How does a binder grip a surface where greasy side chains lie among charges of both signs? This site on an RNA-binding protein from Hyphomicrobiales mixes leucine, isoleucine and methionine with arginines and glutamates, spread over helix, strand and loop. A partner must cover the nonpolar patches without burying a charge that has nothing to pair with.

The binder is a 122-residue nanobody, and each variant is made from the best design so far and compared with it. All structures and binding effects here are computed rather than measured. Numbering runs sequentially along each chain and follows no antibody scheme.

Target sequence: MGRRGSSREPDAGDSGGLDTLRLDKWIWFARFQRAREACAELVRKGHVRVNGRRVTQPGSVVRIGDVLTLALPGETRVVEVISLAERREGSEAAAMLYRILESSSRQGRKND

Starting nanobody: QVQLVESGGGSVQPGGSLRLSCVVSGYTSNIIAYGWFRQVPGKGLEWVSGISRSSGKTYYADSVKGRFTISQDNAKNTVYLQMNSLKPEDTAMYYCAAITPLGGGELVEEYWGKGTQVTVSS

Co-folded model of the target and the binder:
């Protein structure tokens, strides 16, 4: 019984195609942060929600259709995962991985 | 401040072809990429194809590879989606999007058209 998602290596998916990806890698491939470590830290600090649920494990999986809330420096974004990727590419390709549902810009307010 | 207007949708039998157009206006010099997306009522948005404005590199979802071709005419600020070998599963509202940089980071903004309906039925 071959079952997708039974692999213990989430960041190097089998050749059978991507149906999940690590949360920190997806954030990095989508270019919400420059460094992979900053993406992992964003998750560990509780700045990411997946489908409304706060997620603190950077290795948590994401799937197409998930809605992520990202509390980025100076801006909060709500995005829908449209596609997964196998590697980090340029800005044009990264923009195709998600659709922006909501965005709130910094306004000079100091609320934190 | 970018406006996008799609056209070219319609009804066609399975196996047929349609060519969608997306005319882009407003502040177009900052656009880095265009994309085509589609949505079936009651379902989520699906990415179909993308093109880099500067390099012309094209990208396709697996479900449309070999059947759809994205292209651009930057002199006319127009993006095209040639759709061949259409299947009933391709029935959807098709949207064009333009991507622009936001600020100094890697963030972007998205501008969307209102969509054009494609219906494939026998």
């Amino acid at each position: 019984m071959g079952r997708r998602g039974s692999s213990r290596e989430p960041d190097a998916g089998d050749s059978g195609g991507l149906d999940t990806l690590r949360l920190d890698k997806w954030i990095w491939f989508a270019r919400f942060q420059r460094a992979r470590e900053a993406c992992a830290e964003l998750v560990r600090k509780g700045h990411v929600r997946v489908n409304g649920r706060r997620v603190t494990q950077p290795g948590s999986v994401v799937r197409i259709g998930d809605v992520l809330t990202l509390a980025l420096p100076g801006e909060t974004r709500v995005v829908e995962v449209i596609s997964l990727a196998e590697r980090r590419e340029g800005s044009e390709a990264a923009a195709m991985l998600y659709r922006i549902l909501e965005s709130s810009s910094r306004q000079g307010r100091k609320n934190d | 401040q970018v406006q996008l207007v799609e056209s070219g949708g319609g009804s066609v039998q399975p196996g047929g072809s349609l060519r969608l157009s997306c005319v882009v206006s407003g502040y177009t010099s900052n656009i880095i990429a265009y994309g085509w997306f589609r949505q079936v009522p009651g379902k989520g948005l699906e990415w179909v194809s993308g093109i880099s404005r500067s390099s012309g590199k094209t990208y396709y979802a697996d479900s449309v590879k070999g059947r759809f071709t994205i292209s651009q005419d930057n002199a006319k600020n127009t993006v095209y989606l040639q759709m061949n070998s259409l299947k009933p599963e391709d029935t959807a509202m098709y949207y064009c999007a333009a991507i622009t940089p936001l600020g100094g980071g890697e963030l972007v903004e998205e501008y969307w058209g209102k969509g054009t309906q494609v219906t494939v039925s026998s």

## Variant 1: S54T and L102G

Together, S54T in CDR2 and L102G in CDR3 give a predicted loss. The serine only grazes target E92, and the leucine brushes target E75 and R77. Neither replacement keeps a steady contact. Glycine may also loosen the loop, but the two effects cannot be separated.

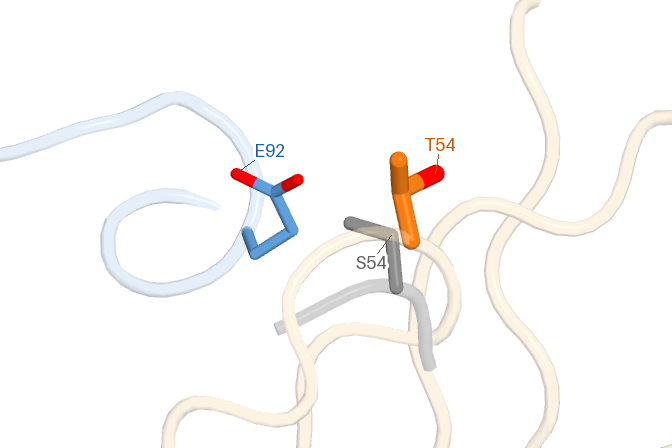
S54T near target E92, with the old side chain in gray, the new one in orange and the target in blue. These views use one predicted model apiece and draw its polar contacts as dashes; the text counts only contacts that most of the models share.

## Variant 2: S54Y and V108E

Pairing S54Y with V108E in CDR3 brings a large predicted loss. The original design has a backbone hydrogen bond from V108 to target R77, plus the light touch of S54 on E92. The variant has no reliable binding pose, so its new contacts cannot be read.

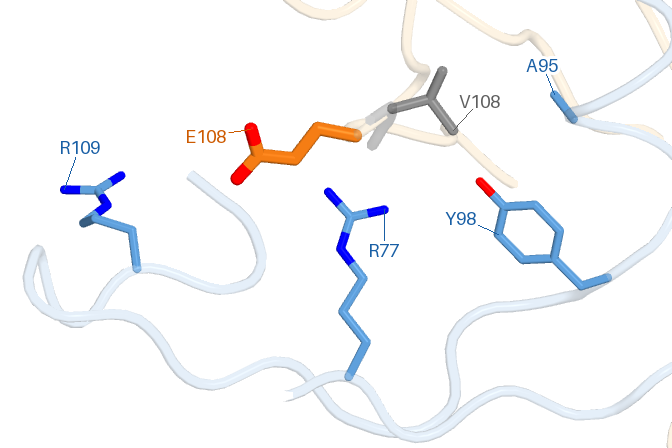
V108E with target R77, A95, Y98 and R109.

## Variant 3: Y34F

Y34F in CDR1 leaves predicted binding about the same. Both rings barely reach target M96, which suggests the tyrosine's hydroxyl does little here. The mutation is not kept.

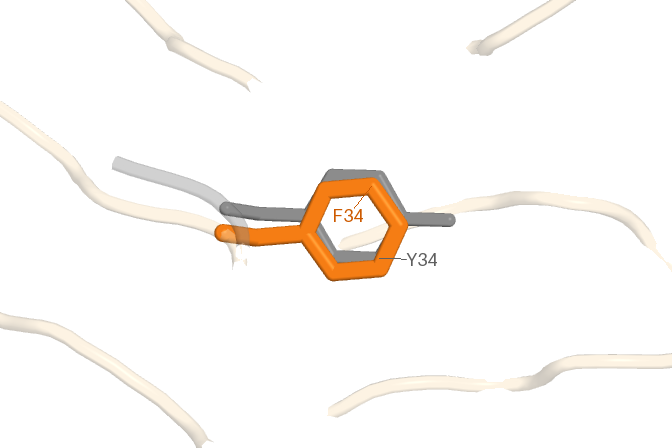
Y34F, with no target residue close enough to be drawn.

## Variant 4: V108E

On its own, V108E causes a large predicted loss. The pose becomes uncertain, so this mutation could account for variant 2 by itself. Glutamate might seem a natural partner for target R77, but valine's bond to that residue runs through the backbone. Its branched, nonpolar side chain may help hold the backbone in position.

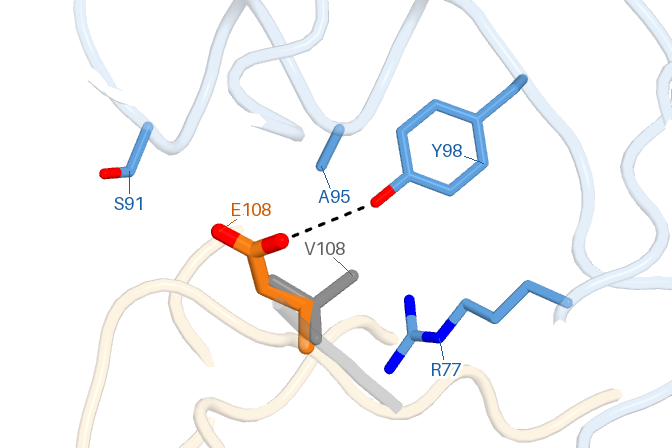
V108E with target R77, S91, A95 and Y98.

## Variant 5: L107F

A large predicted loss follows L107F in CDR3. Leucine nestles against target F32, L72 and R77, whereas the phenylalanine variant finds no convincing pose. Both side chains are hydrophobic, so the likely problem is shape: a rigid ring may not fit this spot.

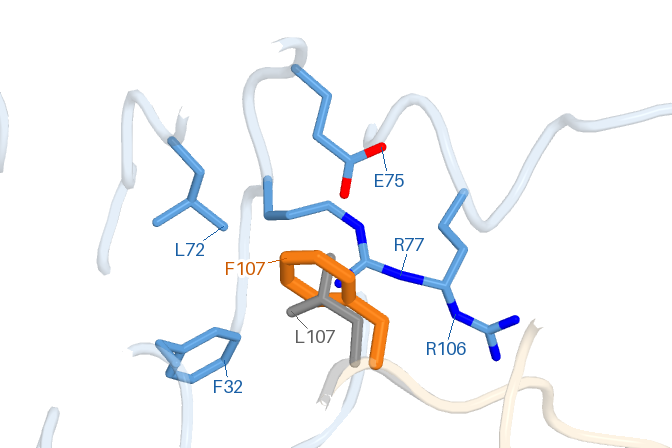
L107F with target F32, L72, E75 and R77.

## Variant 6: L107D and E110V

L107D with E110V, both in CDR3, produces a large predicted loss. The first puts a short, charged side chain where leucine meets target F32 and L72. The second removes a glutamate that lies against target R99 and I100 and hydrogen-bonds to the I100 backbone. Either could explain why no dependable pose emerges.

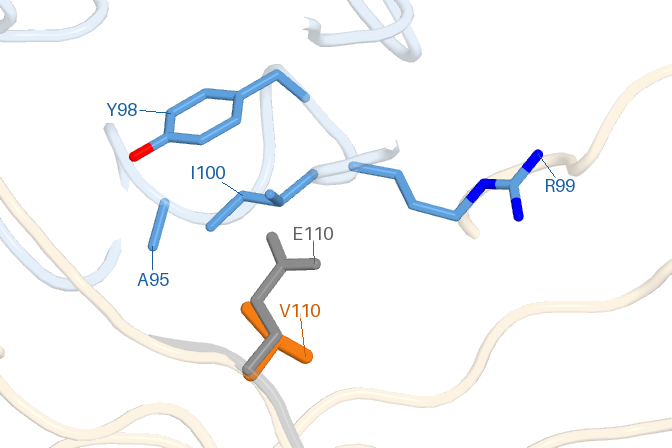
E110V laid onto the earlier design's pose, with target A95, Y98, R99 and I100.

## Variant 7: K57S and E106Q

The combination of K57S in CDR2 and E106Q in CDR3 comes out as a large predicted loss. K57 normally forms a salt bridge with target E89, while E106 pairs with target R31 and R88. Neutral replacements cannot make those ion pairs, and the model no longer settles on a pose.

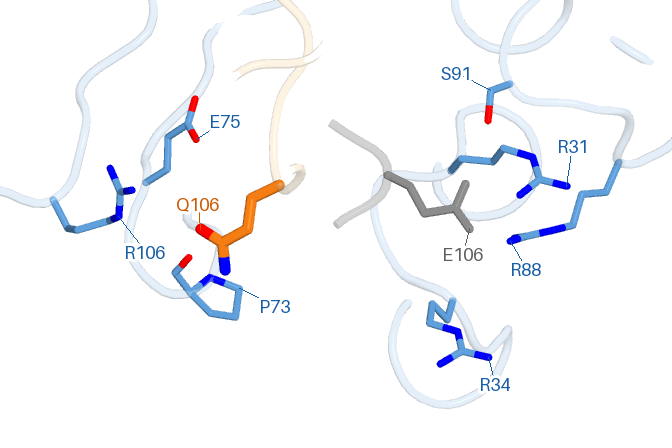
E106Q laid onto the earlier design's pose, with target R31, R34 and R88.

## Variant 8: K57Q

With K57Q, predicted binding is essentially unchanged. The salt bridge to target E89 disappears and glutamine makes no lasting contact, so that pairing seems dispensable. This points toward E106Q as the trouble in variant 7, though serine and glutamine need not behave alike at 57. The starting design stays ahead of further changes as the one to beat.

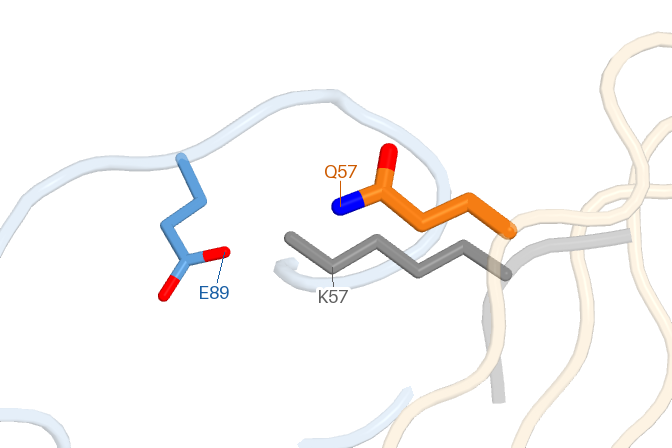
K57Q beside target E89.

## Variant 9: A33H and Y34H

Introducing A33H and Y34H into CDR1 leads to a large predicted loss, with no trustworthy pose. Alanine sits against target E92, while the tyrosine hardly meets M96. A ring at 33 could crowd the target helix, but neither histidine is tested alone.

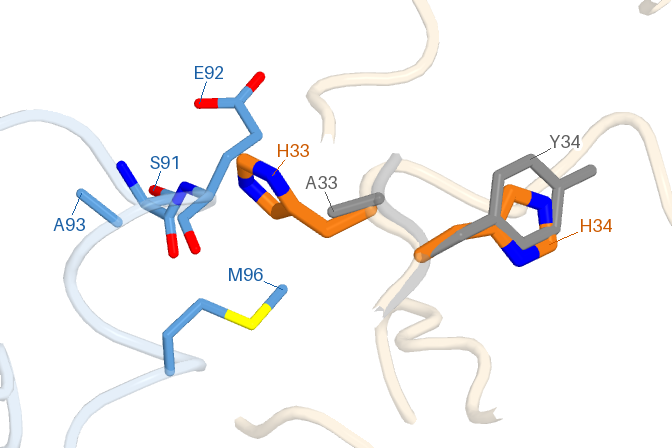
A33H and Y34H laid onto the earlier design's pose, with target S91, E92, A93 and M96.

## Variant 10: P101S

P101S in CDR3 makes no appreciable difference to predicted binding. Neither residue holds a contact, yet the nanobody shifts. Its S54 gains hydrogen bonds to target E92 and its F37 meets target R99, while its A33, L45 and W47 lose packing on E92, I82 and M96 respectively. The trade appears even, and proline stays.

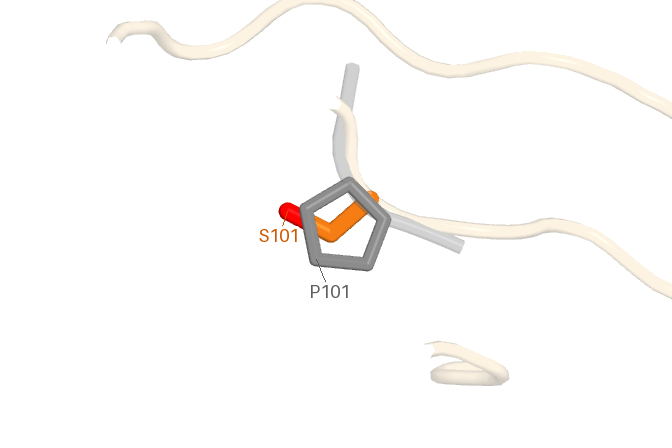
P101S, with no target residue near enough to be shown.

## Variant 11: Y34R and I99Y

For Y34R with I99Y in CDR3, the result is a large predicted loss. The binder's I99 rests on target A95, where a tyrosine may be too bulky. Arginine also adds charge at a position that skims target M96. Without a credible pose, the cause remains open.

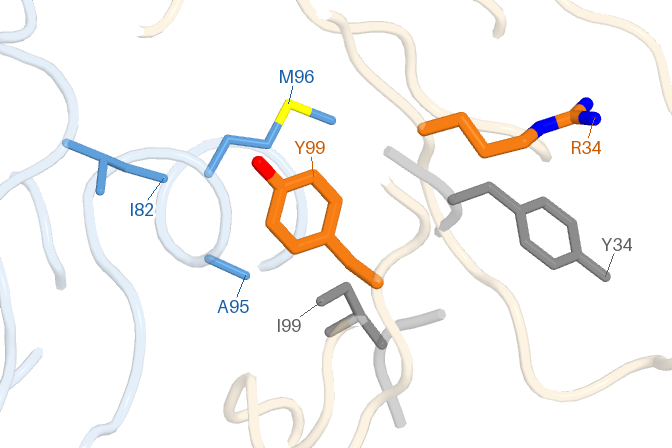
I99Y and Y34R with target I82, A95 and M96.

## Variant 12: Y34D and G35I

Y34D and G35I in CDR1 yield a predicted gain. Aspartate makes no steady contact, but isoleucine packs against target M96, which glycine scarcely reaches. The pose shifts with the same contact trades as in variant 10, where they bring no benefit. The new hydrophobic packing is therefore the likelier explanation, although it is not isolated. Both mutations carry forward.

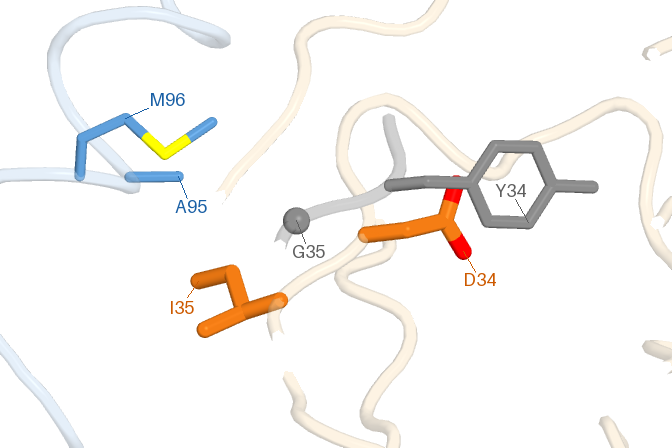
G35I and Y34D with target A95 and M96.

## Variant 13: E110Q

The single mutation E110Q gives a predicted gain. Glutamate hydrogen-bonds to the backbone of target I100; glutamine keeps that bond and reaches the backbones of A95 and Y98 too. Its amide can donate hydrogen bonds to backbone carbonyls, which a charged carboxylate cannot, and this probably explains the benefit.

The pose adjusts as well: binder I35 reaches target A95, A33 regains E92, and F37 moves from R99 to I82, while some other packing is lost. Q110 joins the best design so far.

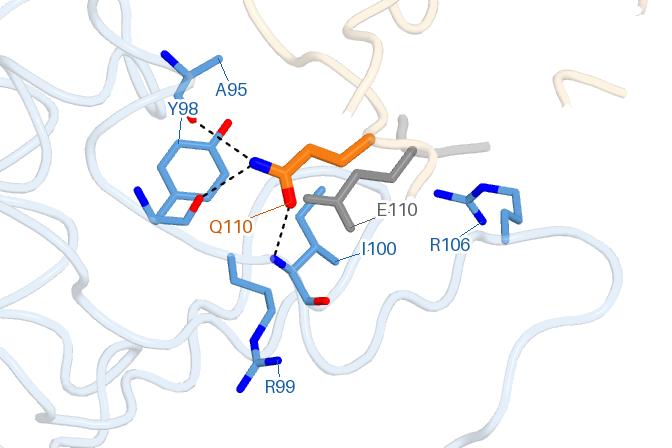
E110Q with target A95, Y98, R99 and I100.

## Variant 14: G50S and L107R

Combining G50S in CDR2 with L107R results in a predicted loss. Serine, like glycine, only skims target M96. The flexible arginine keeps leucine's packing on target F32 and L72, gives up R77, and adds a salt bridge to E75 and a hydrogen bond to the P73 backbone.

However, binder E109 now lies near the like-charged E75, and binder S52 and Y59 lose packing on target E92 and M96. These costs may outweigh the new bonds, and either mutation could be responsible.

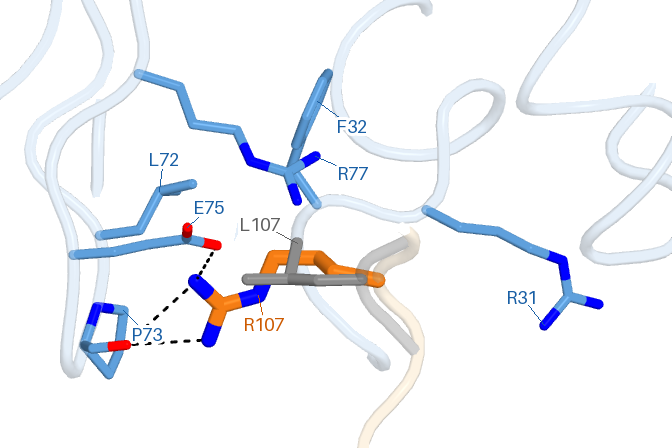
L107R with target F32, L72, P73, E75 and R77.

## Variant 15: A33Y and L102G

A predicted loss accompanies A33Y and L102G. Tyrosine keeps alanine's contact with target E92 and adds a hydrogen bond to S91, while glycine barely meets R77. The pose shifts, and binder S52 loses its bond to E92, as does Q110 to A95. The ring may be displacing useful contacts, though L102G also appears in variant 1 and could contribute.

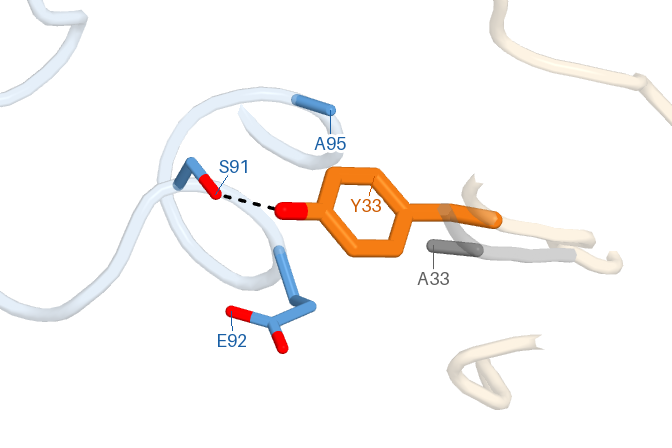
A33Y with target S91, E92 and A95.

## Variant 16: Y59T and V108E

Y59T in CDR2 plus V108E amounts to a large predicted loss. Y59 now lies against target M96, and V108 still bonds to R77, but the variant cannot be placed with confidence. Since V108E alone has this effect in the starting design, little can be learned about threonine.

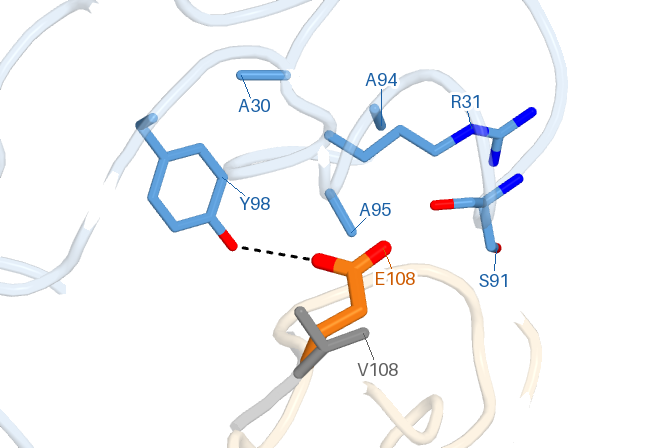
V108E with target R31, S91, A95 and Y98.

## Variant 17: D34Y and Y59R

D34Y and Y59R deliver a predicted gain. The restored Y34, like the aspartate, has no steady contact. Arginine preserves the packing of Y59 on target M96, probably through its hydrocarbon stem, and adds a salt bridge to target E89. Elsewhere, binder E106 gains packing on target R34 and S52 loses some on E92. Y59R is the more plausible contributor, though it is not tested alone, and both mutations are kept.

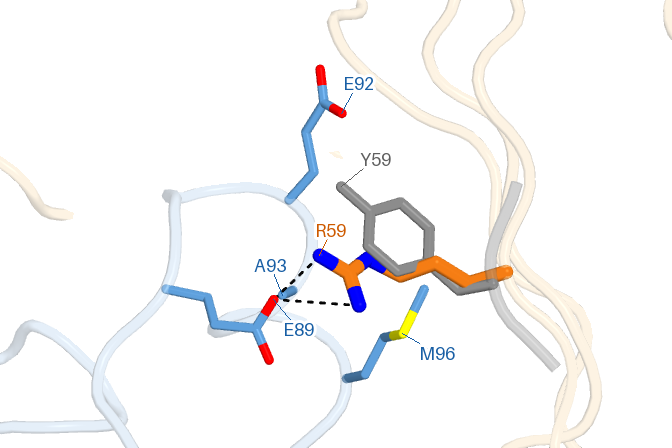
Y59R with target E89, E92, A93 and M96.

## What this target wants

The best design overall is variant 17, a large predicted gain over the start with a confidently modelled interface. Because position 34 returns to tyrosine, its net mutations are G35I, Y59R and E110Q.

Final nanobody: QVQLVESGGGSVQPGGSLRLSCVVSGYTSNIIAYIWFRQVPGKGLEWVSGISRSSGKTRYADSVKGRFTISQDNAKNTVYLQMNSLKPEDTAMYYCAAITPLGGGELVEQYWGKGTQVTVSS

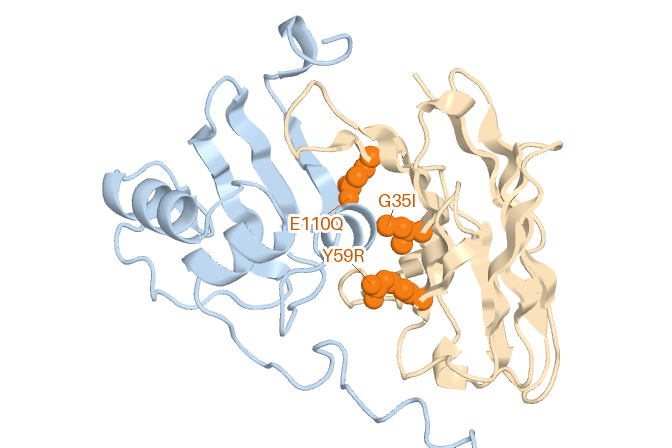
The final complex, with the target in pale blue, the binder in pale orange and the side chains that differ from the start as orange spheres.

The predictions favor nonpolar cover for target A95, M96 and I82, supplied by binder I35 and I99 and by framework residues F37, L45 and W47. In CDR3, they favor leucine at 107 against target F32 and L72, and valine at 108, whose backbone bonds to R77.

The favored polar groups have specific partners. Binder Q110 offers a neutral amide to the target backbone at A95, Y98 and I100. Binder E106 pairs with target R31 and R88, and R59 pairs with E89 while covering M96. Binder positions 57 and 101 tolerate the single changes tried, as does 34.

The clearest things to avoid are glutamate at 108 and phenylalanine at 107. With less certainty, because they come from paired mutations, the predictions also disfavor charge at 107, rings at 33 or 99, glycine at 102 and neutralizing E106. A new contact appears to help most when it leaves the surrounding fit intact.